Engineer: The target is a Se/S carrier protein-like domain from Bacillota: MTLYIKVGSITNAQRSQRSLRQKGYKSIIKKLENPSPQDGCGYMVVVNTYTEEPISILIKEGIQIRGVERK

The starting binder is an antibody Fv: VH: EVQLLESGGGLVQPGGSLRLSCAASGFTFDYFNMAWVRQAPGKGLEWVSRIFPGGDDTHYADSVKGRFTISRDNSKNTLYLQMNSLRAEDTAVYYCAGYSLIFYSDGSSSGGGAMDHWGQGTLVTVSS VL: DIQMTQSPSSLSASVGDRVTITCRASQSISNYLAWYQQKPGKAPKLLIYKASSLHTGVPSRFSGSGSGTEFSLTISGLQPDDFATYYCQQTYGLRSTFGQGTKVEIK

Computed backbone of the complex, before any changes:
Amino acid sequence: MTLYIKVGSITNAQRSQRSLRQKGYKSIIKKLENPSPQDGCGYMVVVNTYTEEPISILIKEGIQIRGVERK
Amino acid sequence: EVQLLESGGGLVQPGGSLRLSCAASGFTFDYFNMAWVRQAPGKGLEWVSRIFPGGDDTHYADSVKGRFTISRDNSKNTLYLQMNSLRAEDTAVYYCAGYSLIFYSDGSSSGGGAMDHWGQGTLVTVSS
Amino acid sequence: DIQMTQSPSSLSASVGDRVTITCRASQSISNYLAWYQQKPGKAPKLLIYKASSLHTGVPSRFSGSGSGTEFSLTISGLQPDDFATYYCQQTYGLRSTFGQGTKVEIK
């Protein structure tokens, strides 16, 4: 299971990765090739997990999540 | 059971103000994009405003920009619409609606911003 | 804003008929289009998301197609429960918009 958490900006992606690491989650930063207007600059953090906890962590940190895909 | 329940509608004079609330239950409100959609009597649906889960990213239809303010309190599972400088054309049933940030490709959730959660609506009448 | 134009504005049909409602966007919206059904006095109900994906619990006689600027909703084998008003919505832009609606009435 992999979460693709869209956070818009590179700054938000870097904040997200740092916050997730502090909670024991590894993540990588990726950028959407053709972001829609709602995706902002299209940056996202990618996390392997079977839980939704990373989403909760980022919301509590005040990071604006624009969408999440779970694959 | 998923539920959205609007309240705060009523009769108000032109130029007046009204605050709508939408109480959410049965789902993780913090994960939802929320919106207000209105429908004037006998007319079609009109998107009014939306707010992302963090509460900072808001957008408005031109017809209400500068007069209406959308907000949310995630600790109370509640969405709000502050309506100021009300006009007769604001008369409508106001629906609270939303969709999950999380898209499940198995079809159990909507995707692409489609609103799969709706309240029953609250009527706002602006009349002298 | 992205304008959404539905046609027809109304139609009359009989049970068992095949009906098609179209929706046109003033600019490309990729597949970010939803279809809703609404009955009098009720909130809208999601039918189709991402132009062609059937929402859970929606009967398979409903189908959506299209991408870019031209979209359609088809009801194959119209049932009594399907007499309602139908709306398309673009969800591509930061500010969403609905079509004006299509009322499907019993003939």

Where do they meet?

Analyst: Mainly along the target's Gln64 to Arg70 stretch, around its Gln38, and at helical Ile55 and Ile59. H: and L: mark the antibody's heavy and light chains, each numbered sequentially; unprefixed residues are the target's. Every structure and binding effect here is computed, not measured.

Engineer: In CDR-H2, H:Pro53 grazes Gln64 and Ile65, and H:Gly54 grazes Gln64. Is the H:Pro53Val, H:Gly54Ala variant tighter or looser?

Analyst: Neither; predicted affinity roughly matches, so the start remains the running best. Valine only brushes Ile65, and alanine finds no lasting contact. A salt bridge from L:Lys50 to Glu69 may offset the loss of H:Asp57's to Arg66.

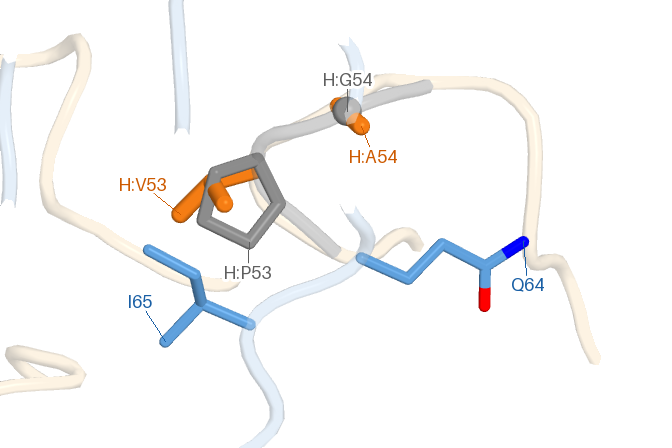
H:Pro53Val and H:Gly54Ala near Gln64 and Ile65, with old side chains gray, new ones orange and target residues blue. Each close-up shows one of several predicted models, with close polar atoms joined by dashes; the description keeps to bonds found in a majority of the models.

Engineer: In CDR-H3, H:Leu101 lies against Ile65 and Gly67 and pairs backbones with Val68; H:Tyr104 hydrogen-bonds Glu52 and touches Arg70. Would H:Leu101Val with H:Tyr104Pro be worse or better?

Analyst: Neither, as modelled, so neither stays. Proline loses the Glu52 bond, but valine keeps Ile65 and the backbone pairing, which may matter more.

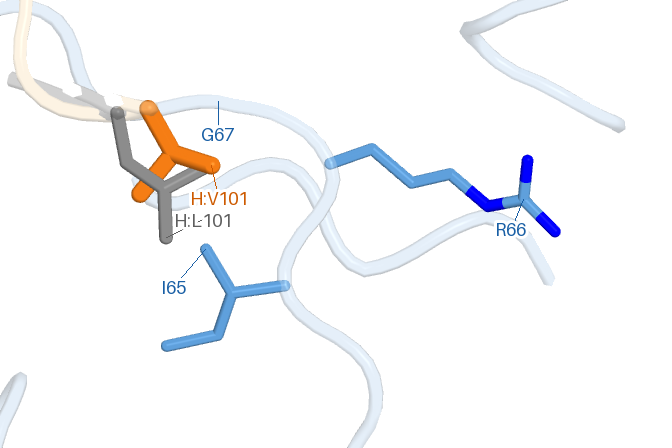
H:Leu101Val beside Ile65, Arg66 and Gly67.

Engineer: H:Gly113 has no stable contact. Does H:Gly113Asn, with H:Gly54Ala and H:Leu101Ile, bind more tightly or more loosely?

Analyst: More tightly, by prediction, and all three carry forward. Asparagine hydrogen-bonds Gln38, alanine rests against Gln64 with a backbone hydrogen bond, and isoleucine retains Ile65 and Val68. The added bonds plausibly help, though no mutation is isolated.

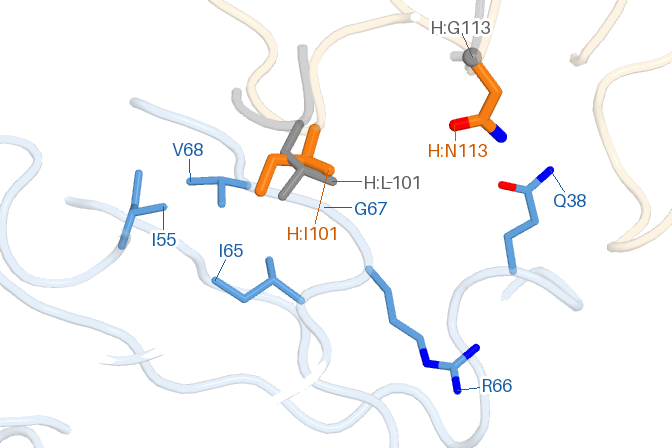
H:Leu101Ile and H:Gly113Asn with Gln38, Ile55 and Ile65 through Val68.

Engineer: H:Asp30 in CDR-H1 skims Ile59, and H:Asp56 hydrogen-bonds Gln64. Does H:Asp30Ser with H:Asp56Ser outperform the running best?

Analyst: It is predicted to, and both stay. Each serine only skims the same partner, so contacts don't explain the gain. Shedding charge beside an uncharged surface may help.

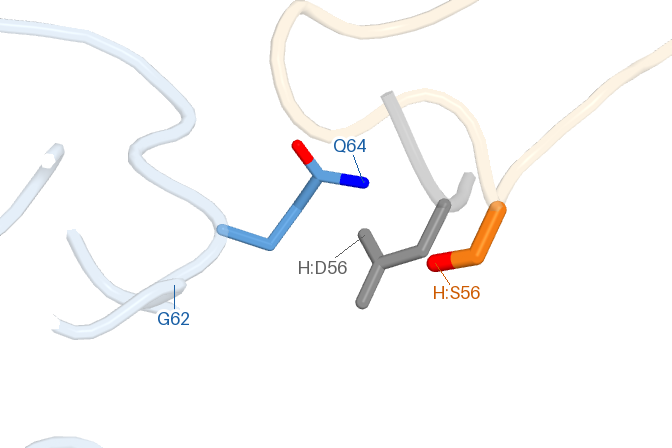
H:Asp56Ser near Gly62 and Gln64.

Engineer: H:Phe52 leans on Gln64 and Arg66, H:Ala54 holds Gln64, and H:Asp116 is off the interface. Is H:Phe52Tyr, H:Ala54Gly, H:Asp116Glu tighter or looser?

Analyst: Looser in the prediction, so it is dropped. Tyrosine hydrogen-bonds Gln38, while H:Tyr99 loses its own bond there. Glycine keeps only the backbone bond, and glutamate stays clear. Thinner packing around Gln64 is a plausible cost.

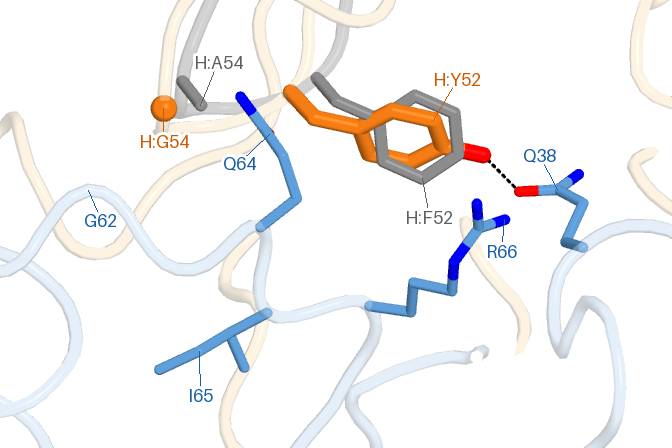
H:Phe52Tyr and H:Ala54Gly among Gln38, Gly62, Gln64, Ile65 and Arg66.

Engineer: H:Arg50 hydrogen-bonds Gln38, and H:Asp57 forms the Arg66 salt bridge. Would H:Arg50Leu with H:Asp57Ser be worse or better?

Analyst: Computed binding is worse, and neither stays. Both interactions vanish, the pose shifts, and H:Phe52 and H:Ala54 lose their packing against Gln64. These polar links probably help position the loop.

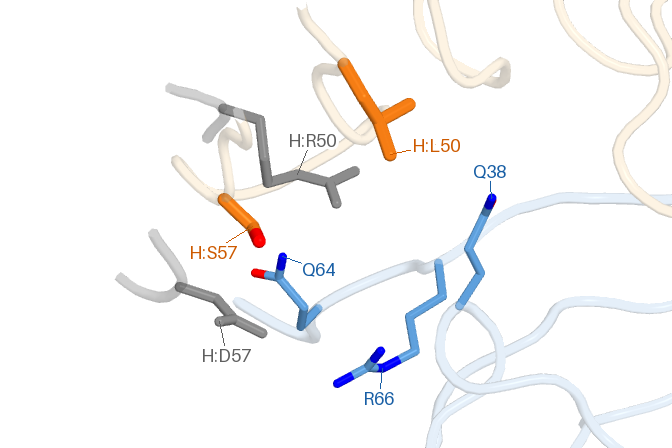
H:Arg50Leu and H:Asp57Ser with Gln38, Gln64 and Arg66.

Engineer: H:Ile102 nestles against Ile55 and Val68. Does H:Ile102Leu bind more tightly or more loosely?

Analyst: Neither; it is expected to bind about as well and is not adopted. Leucine keeps Val68 but leaves Ile55, while H:Phe103 gains Gly67, apparently an even trade.

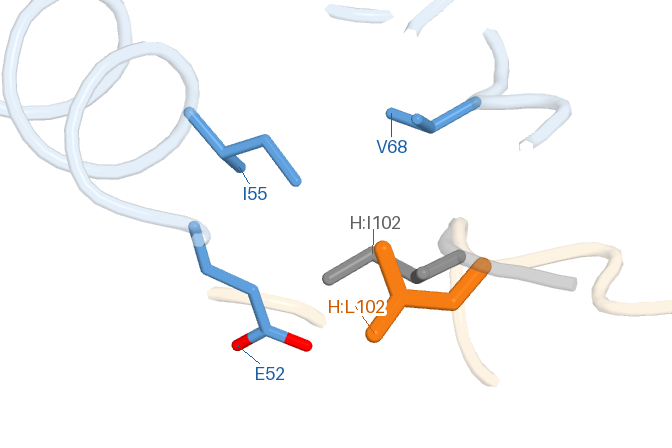
H:Ile102Leu near Glu52, Ile55 and Val68.

Engineer: H:Ile101 engages Ile65 and Val68's backbone, and H:Asn113 bonds to Gln38. Does H:Ile101His with H:Asn113Leu outperform the running best?

Analyst: No; it is predicted to underperform badly and is discarded. Histidine sits against Gly67, leucine loses Gln38, and both H:His101 and H:Phe103 lack the backbone pairing with Val68. A polar ring probably suits this hydrophobic spot poorly, and leucine's side chain cannot hydrogen-bond.

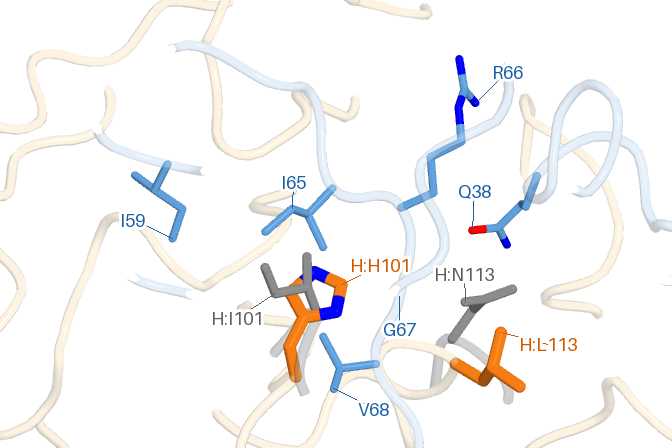
H:Ile101His and H:Asn113Leu with Gln38, Ile59 and Ile65 through Val68.

Engineer: In CDR-L3, L:Gly93 bonds to Gln38 through its backbone. Is L:Gly93Tyr, with H:Phe52Trp beside Gln64 and H:Asn113Asp beside Gln38, tighter or looser?

Analyst: Modelled as looser, so none stays. Tryptophan adds Ile65, and tyrosine adds Pro37 while keeping the backbone bond. However, aspartate and H:Tyr99 make no hydrogen bond to Gln38, and L:Leu94 loses Pro37. The weakened hold on Gln38 may outweigh the extra packing.

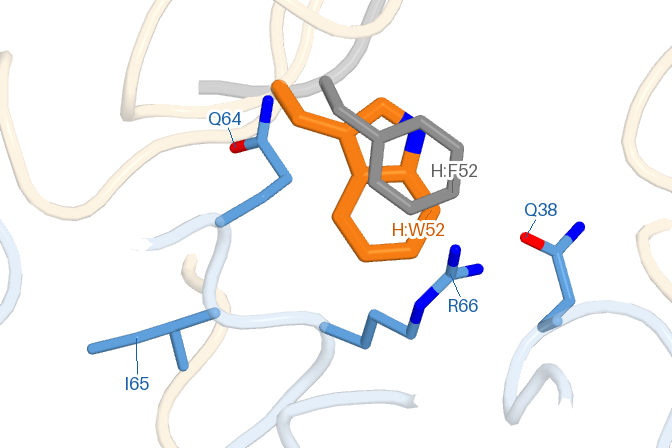
H:Phe52Trp among Gln38, Gln64, Ile65 and Arg66.

Engineer: L:Thr91 also makes a backbone bond to Gln38. Would L:Thr91Asn be worse or better?

Analyst: Neither, by prediction, so threonine remains. Asparagine keeps that bond and adds one from its side chain, perhaps only repaying the cost of displacing water.

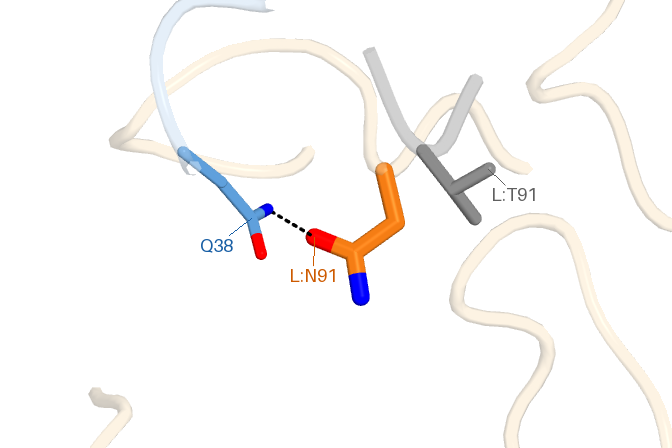
L:Thr91Asn beside Gln38.

Engineer: L:Tyr92 covers Ser36 and Pro37, H:Asp57 pairs with Arg66, and H:Asn113 with Gln38. Does L:Tyr92Asp, H:Asp57Trp, H:Asn113Ser bind more tightly or more loosely?

Analyst: Far more loosely, as predicted, and it is dropped. No reliable pose emerges, so its contacts are unknown. Replacing an aromatic ring, a charge partner and an amide together may remove too much support.

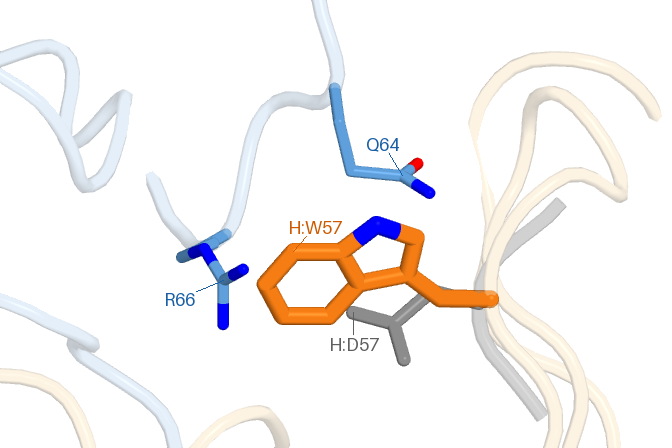
H:Asp57Trp near Gln64 and Arg66, with the variant overlaid on the earlier design's pose.

Engineer: Around that same Ser36 to Gln38 patch, does H:Asn113Phe, L:Tyr92Arg, L:Gly93Leu outperform the running best?

Analyst: No; its computed binding is much weaker, and none stays. Arginine keeps Pro37, but phenylalanine finds no partner and leucine loses the backbone bond to Gln38. H:Arg50 loses its bond too, suggesting that hydrophobic bulk disrupts this polar network.

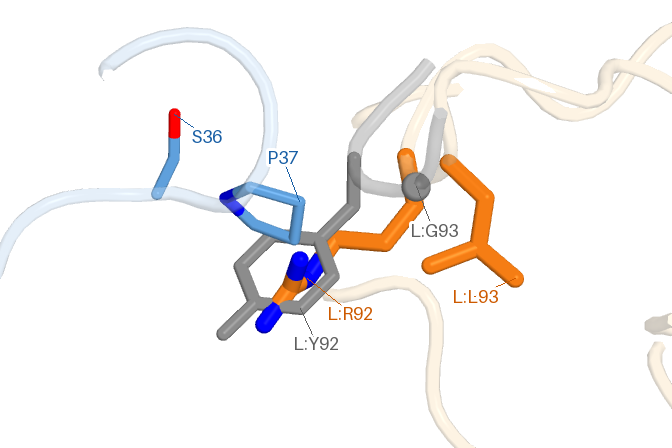
L:Tyr92Arg and L:Gly93Leu beside Ser36 and Pro37.

Engineer: H:Phe32 makes no lasting contact, H:Pro53 grazes Gln64 and Ile65, and L:Thr91 bonds to Gln38. Is H:Phe32Tyr, H:Pro53Val, L:Thr91Asn tighter or looser?

Analyst: Predicted tighter, making it the running best. Valine settles against Ile65 and, having the backbone NH that proline lacks, can hydrogen-bond Gln64. Asparagine again adds its Gln38 bond, although H:Arg50's goes. H:Tyr32 stays clear, but neighbouring H:Tyr31 bonds to Glu52. The valine and asparagine each appeared in neutral variants earlier, so context probably matters.

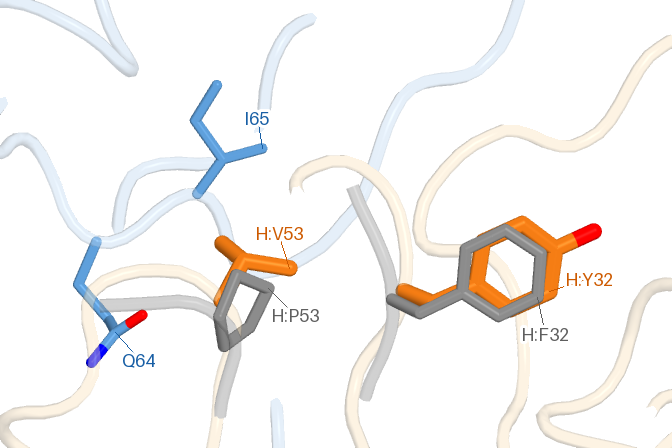
H:Pro53Val and H:Phe32Tyr with Gln64 and Ile65.

Engineer: L:Tyr92 still covers Ser36 and Pro37. Would L:Tyr92Ile alone be worse or better?

Analyst: Much worse, as modelled, so tyrosine stays. Isoleucine hardly reaches either residue, and L:Asn91 loses its side-chain bond to Gln38. A flat aromatic face likely fits proline's ring in a way a branched chain cannot.

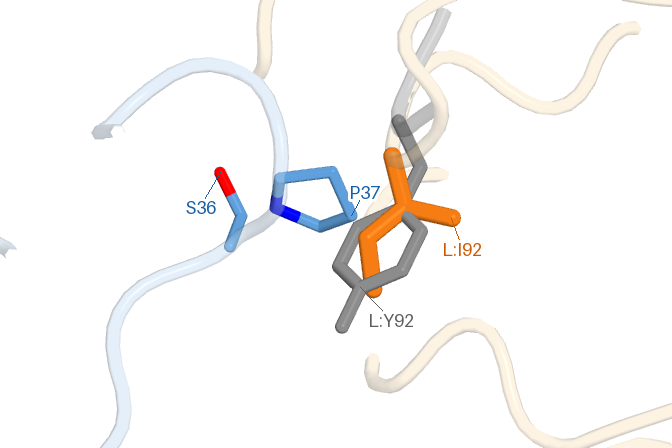
L:Tyr92Ile beside Ser36 and Pro37.

Engineer: H:Val53 and H:Ile101 both touch Ile65, and H:Ser56 now hydrogen-bonds Gln64. Does H:Val53Asp, H:Ser56Asp, H:Ile101Leu bind more tightly or more loosely?

Analyst: The prediction is far looser, and it is set aside. Leucine preserves its contacts, but neither aspartate bonds to Gln64. Charge beside hydrophobic Ile59 and Ile65 is the likelier culprit.

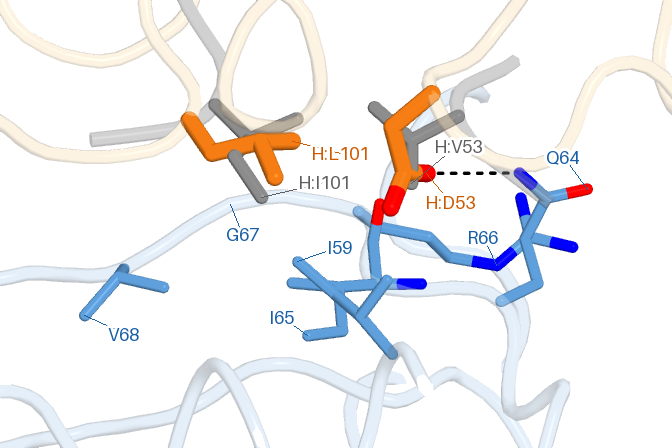
H:Ile101Leu and H:Val53Asp with Ile59 and Gln64 through Val68.

Engineer: H:Ile102 still lies against Ile55 and Val68. On this background, does H:Ile102Leu outperform the running best?

Analyst: Yes, in predicted binding, and it is kept. Leucine again retains only Val68, and H:Tyr31 loses its Glu52 bond. The contacts don't explain why a previously neutral mutation now helps.

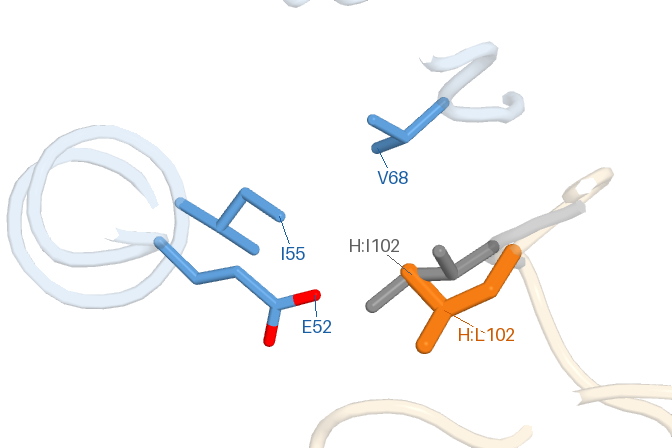
H:Ile102Leu with Glu52, Ile55 and Val68.

Engineer: Which design is best overall?

Analyst: That last variant, predicted to bind far better than the start, with a confidently modelled interface: VH: EVQLLESGGGLVQPGGSLRLSCAASGFTFSYYNMAWVRQAPGKGLEWVSRIFVAGSDTHYADSVKGRFTISRDNSKNTLYLQMNSLRAEDTAVYYCAGYSILFYSDGSSSGGNAMDHWGQGTLVTVSS VL: DIQMTQSPSSLSASVGDRVTITCRASQSISNYLAWYQQKPGKAPKLLIYKASSLHTGVPSRFSGSGSGTEFSLTISGLQPDDFATYYCQQNYGLRSTFGQGTKVEIK

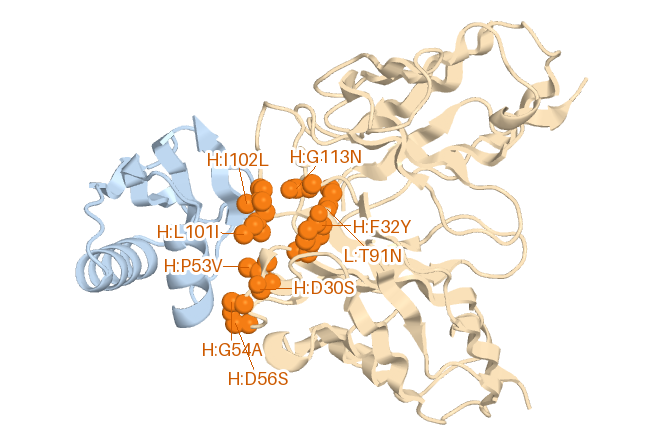
The final complex, target pale blue and binder pale orange, with side chains changed from the start as orange spheres.

Engineer: What does this target want from a binder?

Analyst: The predictions favor backbone pairing with Val68 through H:101 and H:103, with aliphatic side chains at H:101 and H:102. Around Gln64 and Ile65 they favor H:Phe52 and small, uncharged H:Val53, H:Ala54 and H:Ser56, with H:Asp57 facing Arg66. Gln38 suits hydrogen-bonding partners: H:Asn113, H:Tyr99, L:Asn91 and the L:Gly93 backbone. Pro37 suits the ring of L:Tyr92, the clearest single-position preference.

They disfavor replacing that ring or H:Asn113, putting histidine at H:101 or aspartates at H:53 and H:56, and crowding Gln38 with bulky groups. Apart from L:Tyr92, those warnings rest on combined mutations, so individual blame remains uncertain.